# Nanobody substitutions against ferrous iron transport protein A

Target, ferrous iron transport protein A from Eubacteriales: MMPLTVAGVGVASTIKKIGGKEETRKFLENLGFVVGGTVTVVSEIGGNMIVNVKDSRVAIGKDMANKIMV

Starting nanobody, numbered sequentially along the chain: AVQLQASGGGFVQPGGSLRLSCAASGFTSSLYAMGWFRQAPGKEREFVSYIHSGLGFTYYADSVKGRFTISRDNSKNTVYLQMNSLRAEDTATYYCAKQDAIEHPTDPDNYPYWGQGTQVTVSS

Structure prediction before any mutation:
């Protein structure tokens, strides 16, 4: 189990756990990050990560991305 | 350079309405996110509302839910805050702010770009 921030670019991963406070988990869930869901890192720019989740692109900061365990 | 211009504040009676605007420029990404914050004298900045431009996801502080609506004009990089059923406790300077990526969007310390405020005063 590793945080999304260390997953390889282009590698589809299954979300195993979402950490952090309840507010953070709710924001991530509303963006489409759910346990059992698939996420792929598209790129990393300036400390931010662009990921593909539920066929949509989302830009997230590294601290919130670190809460997504794959 | 990123520039944010907030406008639309004013003086209104309780129960009234105002619409705030935040025009943004100086960036090219369509994945940006924008928030509205407010600050009354002697108080800390308070989260009001948030919108993600790409997903259309919106979120509201409990104190304004059902009364305020955040929206976006996709063609002009402008975000609006429609404020209905205004109350005296809504009196504050309202600021718009921008993130480059979603990073704890209710925390003002995670917004690198801020507009100058626009004053909203609700008084009978």
């Amino acid at each position: 189990m590793m945080p999304l921030t260390v997953a390889g670019v282009g590698v589809a991963s299954t979300i195993k756990k979402i950490g952090g406070k309840e507010e953070t988990r709710k924001f991530l869930e509303n963006l489409g990050f759910v346990v059992g869901g698939t996420v792929t890192v598209v790129s990393e720019i300036g400390g931010n990560m662009i990921v593909n989740v539920k066929d949509s692109r989302v830009a997230i900061g590294k601290d919130m991305a670190n809460k997504i365990m794959v | 350079a990123v520039q944010l211009q907030a406008s639309g504040g004013g003086f209104v009676q309780p129960g009234g309405s105002l619409r705030l605007s935040c025009a943004a420029s100086g960036f090219t990404s369509s994945l940006y996110a924008m928030g509205w914050f407010r600050q009354a004298p002697g108080k800390e900045r308070e989260f009001v509302s948030y919108i993600h431009s790409g997903l259309g996801f919106t979120y509201y502080a409990d104190s304004v839910k059902g009364r305020f609506t955040i929206s976006r004009d996709n063609s002009k990089n402008t975000v609006y805050l429609q404020m209905n059923s205004l109350r005296a406790e809504d009196t504050a300077t309202y600021y718009c702010a921008k993130q480059d990526a979603i990073e704890h969007p209710t925390d003002p310390d995670n917004y690198p770009y801020w507009g100058q405020g626009t004053q909203v005063t609700v008084s009978s």

All structures and binding changes here came from a model's predictions of the interface, not from measurements.

## Trial 1: L to V at position 31, A to Q at position 101, E to Y at position 103

Together, these substitutions were predicted to impair binding. Binder L31 in CDR1 had only grazed the target. In CDR3, A101 had rested against target N48, A59 and I60, and E103 had hydrogen-bonded to the backbone of target D63 and M64. The variant could not be placed reliably, so its new contacts were unknown.

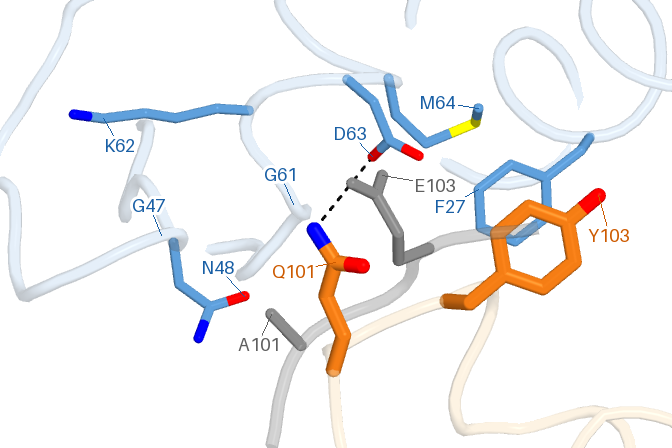
Substitutions E to Y at 103 and A to Q at 101 near target N48 and D63, with old side chains gray, new ones orange and target residues blue. In every panel, a dashed line is a polar contact in that particular model; some don't hold up in repeat predictions, and the text doesn't count them.

## Trial 2: A to F at position 101, H to M at position 104, P to W at position 105

Predicted binding was essentially unchanged by these CDR3 substitutions. Binder F101 added target M49, and W105 added target E23. Binder M104 kept target M64 and reached K67, giving up the histidine's hydrogen bond to target D63. Meanwhile, binder T106 lost its contacts, so gains and losses may have cancelled.

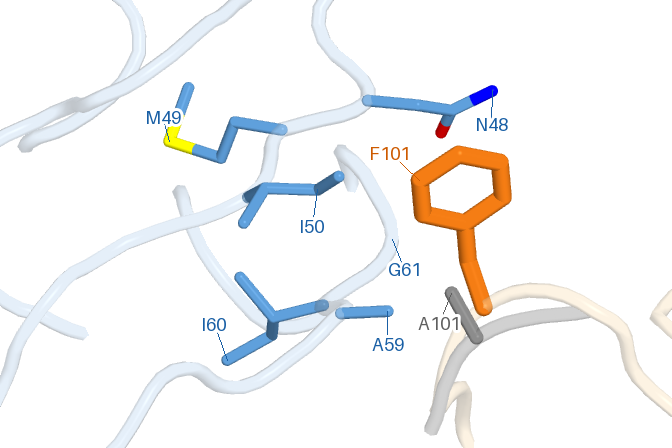
A to F at position 101, beside target N48, M49, A59 and I60.

## Trial 3: P to Y at position 105

Tyrosine here was predicted to impair binding. The proline had lain against target F27, and its replacement left no dependable pose. Proline's rigid ring may help shape CDR3, although the tryptophan tolerated in trial 2 suggested it was not always essential.

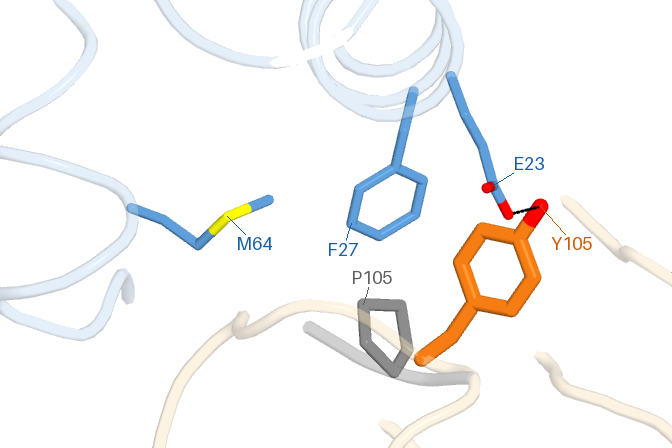
P to Y at position 105, with target E23, F27 and M64.

## Trial 4: T to M at position 106

Methionine at this CDR3 position made little difference to predicted binding. Like threonine, it touched target E23 and F27, but without a hydroxyl it lost the hydrogen bond to E23. Its flexible side chain may have compensated through packing.

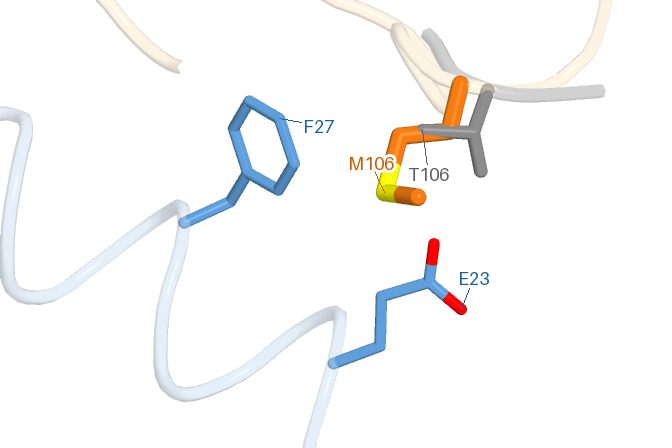
T to M at position 106, beside target E23 and F27.

## Trial 5: L to F at position 55, I to A at position 102, P to Q at position 105

This combination was predicted to impair binding. Binder L55 in CDR2 had contacted target L31 and V58, while binder I102 had touched target L31 and M64 and formed backbone hydrogen bonds with A59 and G61. No reliable complex emerged. Shrinking I102 may have removed useful hydrophobic surface, but either accompanying substitution could also have mattered.

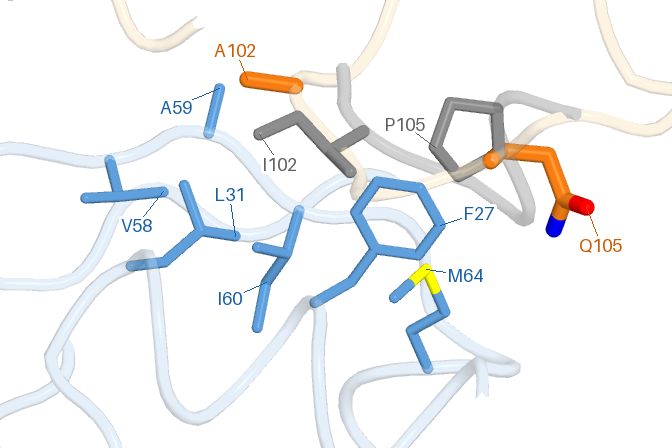
I to A at 102 and P to Q at 105, overlaid on the earlier pose near target F27, L31 and M64.

## Trial 6: L to V at position 55, Y to D at position 59, P to L at position 105

Impaired binding was predicted for these three substitutions. Binder Y59 in CDR2 and P105 had both leaned on target F27, a nonpolar ring that aspartate would probably suit poorly. Without a trustworthy pose, the cause stayed open. The starting design remained the current lead.

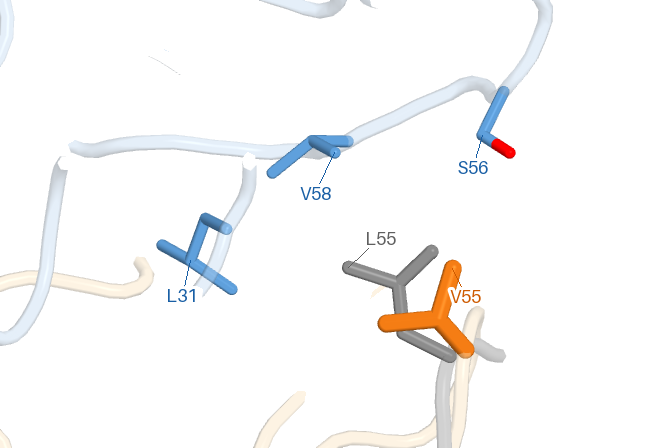
L to V at position 55, overlaid on the earlier pose near target L31, S56 and V58.

## Trial 7: H to L at position 104

Leucine was predicted to improve binding greatly, and this variant became the current lead. Histidine had hydrogen-bonded to target D63 and touched M64, whereas leucine lay against target E23 and F27 on another helix.

The interface also shifted elsewhere. Binder H52 met target V58, binder G54 made a backbone hydrogen bond to target S56, and binder I102 exchanged target M64 for F27, which binder Y59 left. A nonpolar side chain probably suited the surface around F27 and let both loops settle differently.

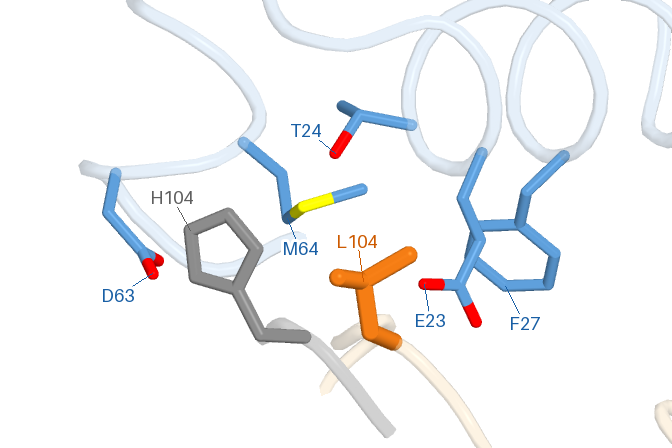
H to L at position 104, among target E23, F27, D63 and M64.

## Trial 8: L to F at position 104

Compared with the current lead's leucine, phenylalanine was predicted to impair binding. The ring kept target E23 and F27 and added T24 and M64, but binder H52, G54 and L55 each lost a contact. Extra bulk in CDR3 may have come at the expense of CDR2's fit.

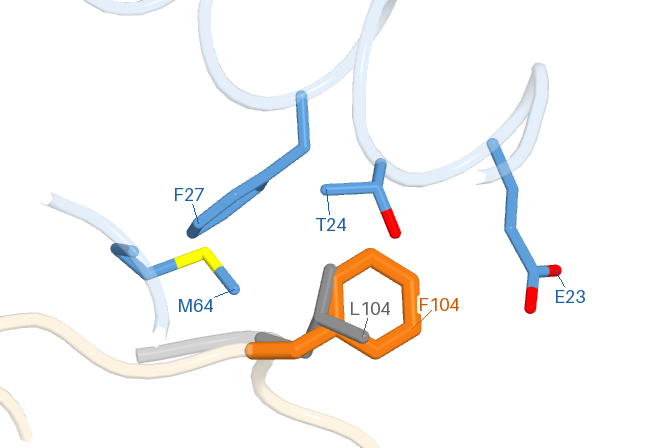
L to F at position 104, among target E23, T24, F27 and M64.

## Trial 9: T to N at position 106

Asparagine was predicted to impair binding severely. Both the old and new residues hydrogen-bonded to target E23, so the contacts did not explain the loss.

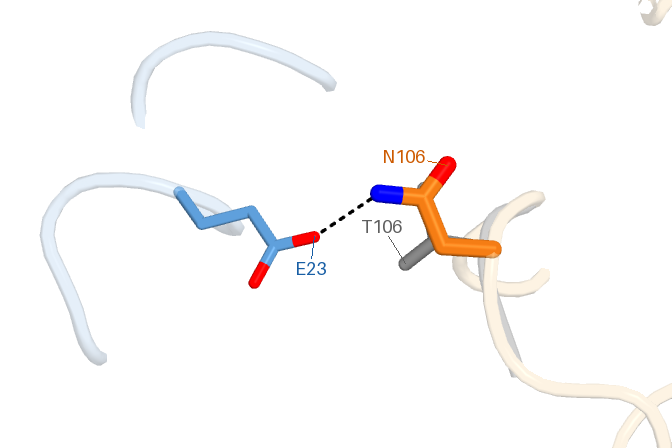
T to N at position 106, beside target E23.

## Trial 10: Y to F at position 50, I to E at position 102, P to L at position 105

Predicted binding was greatly impaired by this set, and the variant had no credible placement. Binder Y50 in CDR2 and P105 had touched target F27, while binder I102 had nestled among target F27, L31, V58 and I60. Burying a charged glutamate there was a plausible cause, though it was not tested alone.

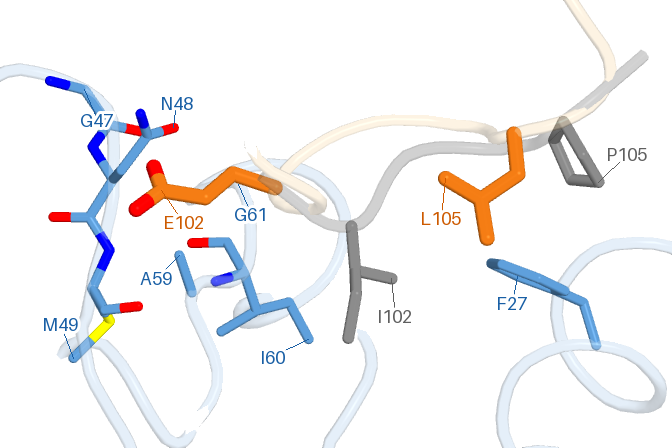
I to E at 102 and P to L at 105, overlaid on the earlier pose near target F27 and I60.

## Trial 11: L to K at position 104

Lysine was predicted to impair binding sharply. Leucine had rested on target E23 and F27, but the variant's position was uncertain. Although lysine might seem a natural partner for E23, the cost of stripping water from its charge beside F27 may have outweighed any attraction.

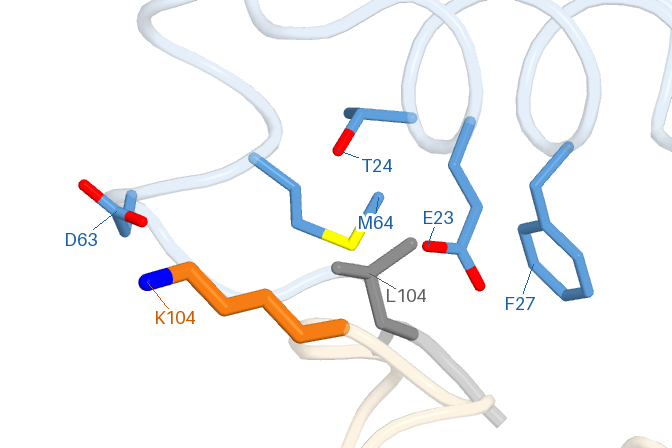
L to K at position 104, with target E23, F27 and D63.

## Trial 12: Y to R at position 50, I to T at position 102, L to V at position 104

These substitutions were predicted to impair binding greatly. All three original residues had touched target F27, and their replacements gave no dependable pose. Adding charge and polarity while shortening two side chains probably disrupted that hydrophobic cluster, but the individual effects could not be separated.

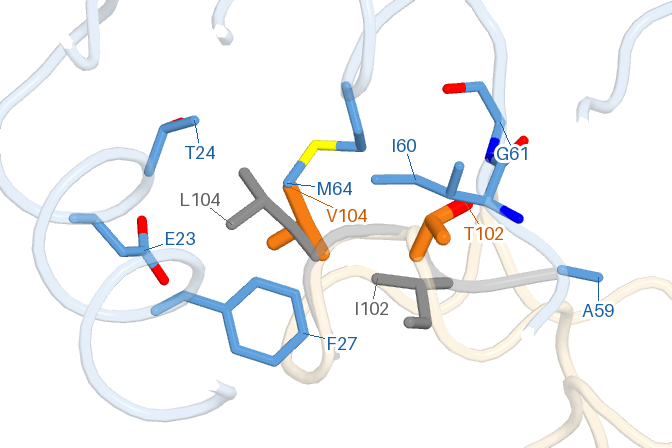
I to T at 102 and L to V at 104, overlaid on the earlier pose near target F27, I60 and M64.

## Trial 13: T to Y at position 106

With tyrosine, predicted binding was heavily impaired. Threonine had hydrogen-bonded to target E23, and the variant could not be positioned with confidence. Bulk alone seemed an incomplete explanation, since the smaller asparagine had also fared badly and methionine had been tolerated in the starting design.

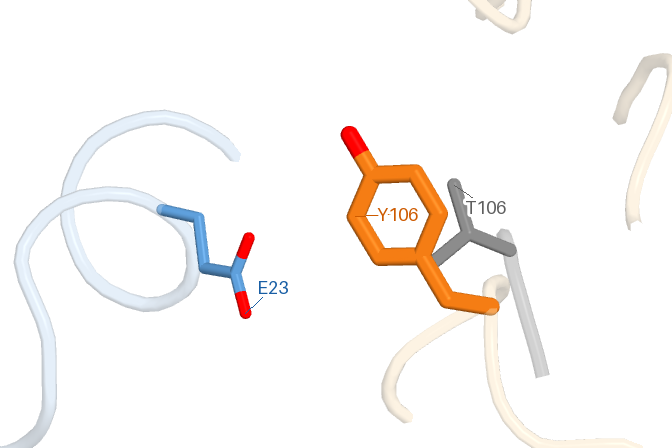
T to Y at position 106, beside target E23.

## Trial 14: E to Q at position 103

Glutamine was predicted to improve binding and joined L104 in the current lead. Glutamate had held a negative charge close to target D63, whereas the similarly sized, neutral amide hydrogen-bonded to it, probably turning repulsion into attraction. Binder H52 also gained contact with target L31, and binder L55 a backbone hydrogen bond to target K54.

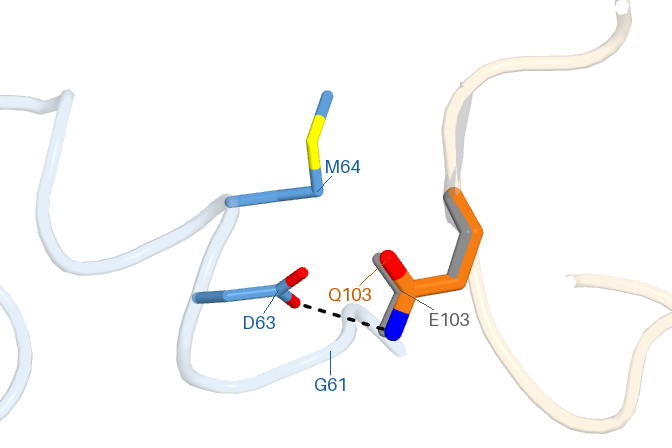
E to Q at position 103, with target G61, D63 and M64.

## Trial 15: L to D at position 55, F to M at position 57, D to T at position 100

The three together were predicted to impair binding severely. In CDR2, L55 had covered target L31 and V58, and F57 had covered target F27, N30 and L31. D100 in CDR3 had been peripheral. No reliable pose resulted, so aspartate's charge against a nonpolar patch remained only a suspected cause.

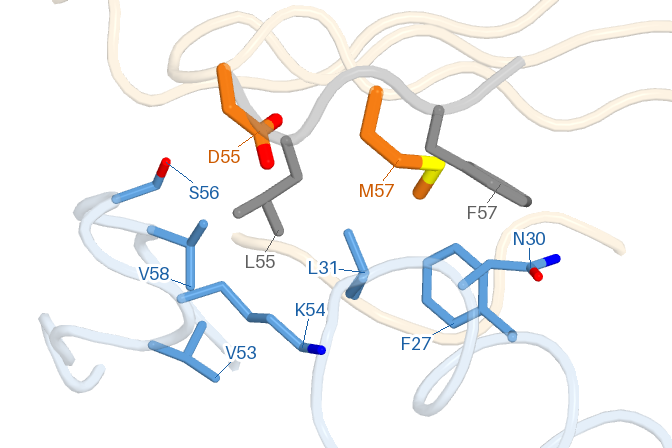
F to M at 57 and L to D at 55, near target F27, N30, L31 and V58.

## Trial 16: H to K at position 52

Lysine at this CDR2 position was predicted to impair binding greatly. Histidine had sat against target L31 and V58, and the variant lacked a convincing pose. Those hydrophobic side chains would presumably offer little to stabilize a positive charge.

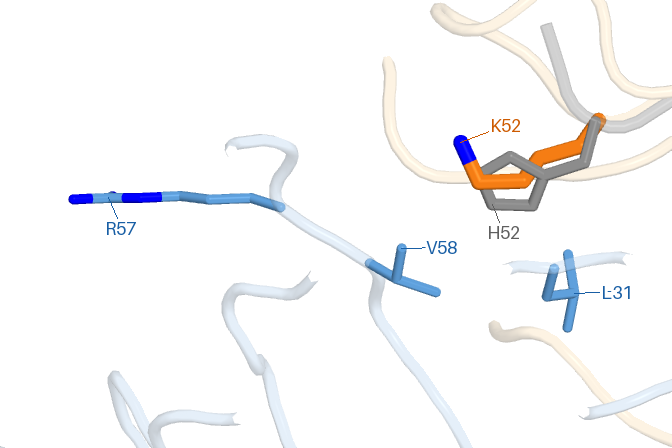
H to K at position 52, with target L31, R57 and V58.

## Trial 17: H to M at position 52

Methionine was predicted to impair binding. It kept target L31 but traded V58 for F27. Binder Y32 and Q103 gained contacts, yet binder G54 and L55 lost their backbone hydrogen bonds to target S56 and K54. Histidine's flat ring may have positioned CDR2 better than a flexible chain could.

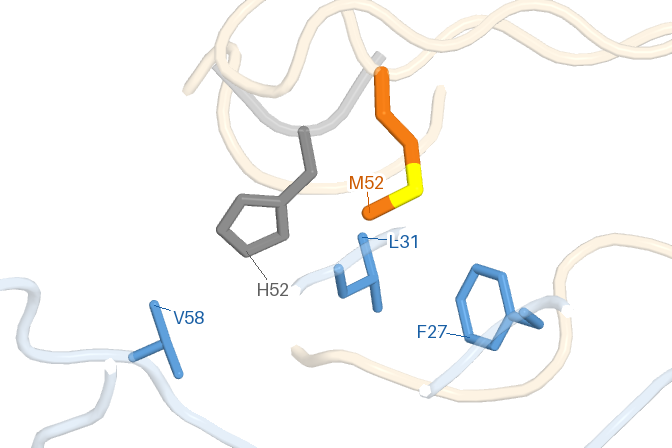
H to M at position 52, with target F27, L31 and V58.

## Trial 18: L to V at position 55

On its own, valine was predicted to impair binding sharply. Leucine had pressed against target L31 and V58, but valine only brushed them, and the backbone hydrogen bond to target K54 disappeared. Binder H52 also lost target L31. Both side chains being hydrophobic, leucine's longer reach probably made the difference.

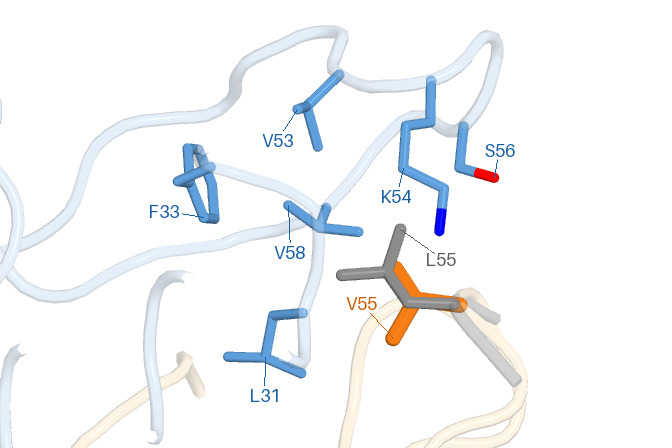
L to V at position 55, near target L31, K54 and V58.

## Trial 19: G to A at position 54, F to A at position 57, Q to R at position 103

This combination was predicted to improve binding and became the current lead. Binder R103 replaced glutamine's hydrogen bond to target D63 with a salt bridge. It also touched target G61 and hydrogen-bonded to target N48 and the backbone of G47.

In CDR2, A54 lost the backbone hydrogen bond to target S56, and A57 kept only target L31, while neighboring binder T58 gained a backbone hydrogen bond to target N30. Charge pairing was a plausible source of the gain, but no variant separated the arginine from the alanines.

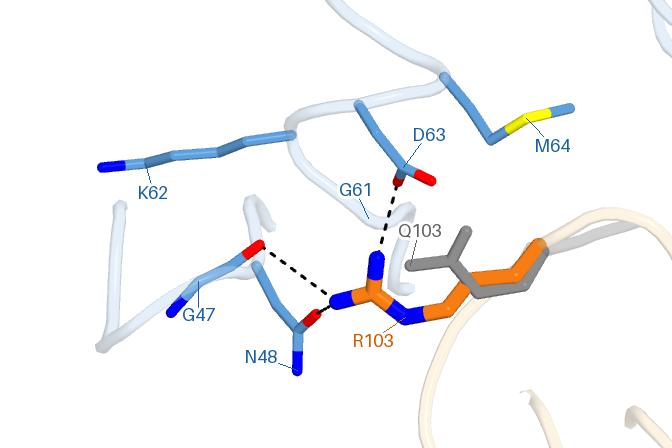
Q to R at position 103, with target G47, N48, G61 and D63.

## The resulting design

The best design overall carried A54, A57, R103 and L104, which together were predicted to improve binding greatly over the start.

Its sequence: AVQLQASGGGFVQPGGSLRLSCAASGFTSSLYAMGWFRQAPGKEREFVSYIHSALGATYYADSVKGRFTISRDNSKNTVYLQMNSLRAEDTATYYCAKQDAIRLPTDPDNYPYWGQGTQVTVSS

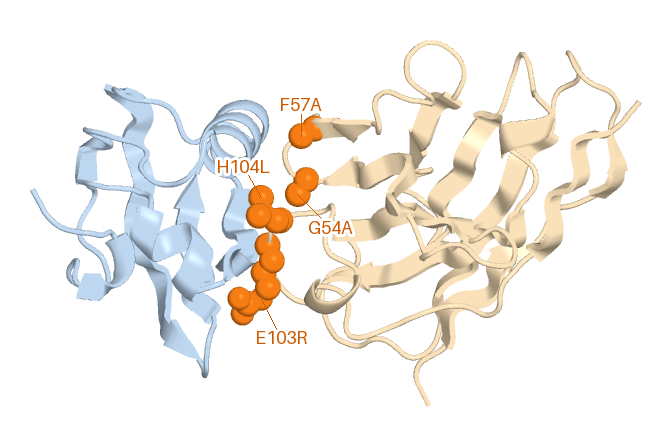
The whole final complex, with the target pale blue, the binder pale orange and side chains that differ from the start as orange spheres.

## What this target wants from a binder

The predictions favored a closely fitted hydrophobic center around target F27, L31 and V58. In CDR3, I102 supplied nonpolar packing and backbone hydrogen bonds to target A59 and G61, flanked by A101 and supported by P105. Leucine at binder position 104 gave the clearest single gain, outperforming histidine, phenylalanine and lysine. In CDR2, Y50 lay against target F27, and the preferred residues were histidine at 52 and leucine at 55. An aromatic ring at 57 was dispensable in the final combination.

At the polar edges, the predictions favored a neutral hydrogen-bonding side chain over an acid at binder position 103, opposite target D63, with arginine there in the best design. Threonine was preferred at 106, opposite target E23, once L104 was present. The predictions argued against putting charge into the hydrophobic center, shortening the side chain at 55, or gaining local contacts at the cost of CDR2's fit.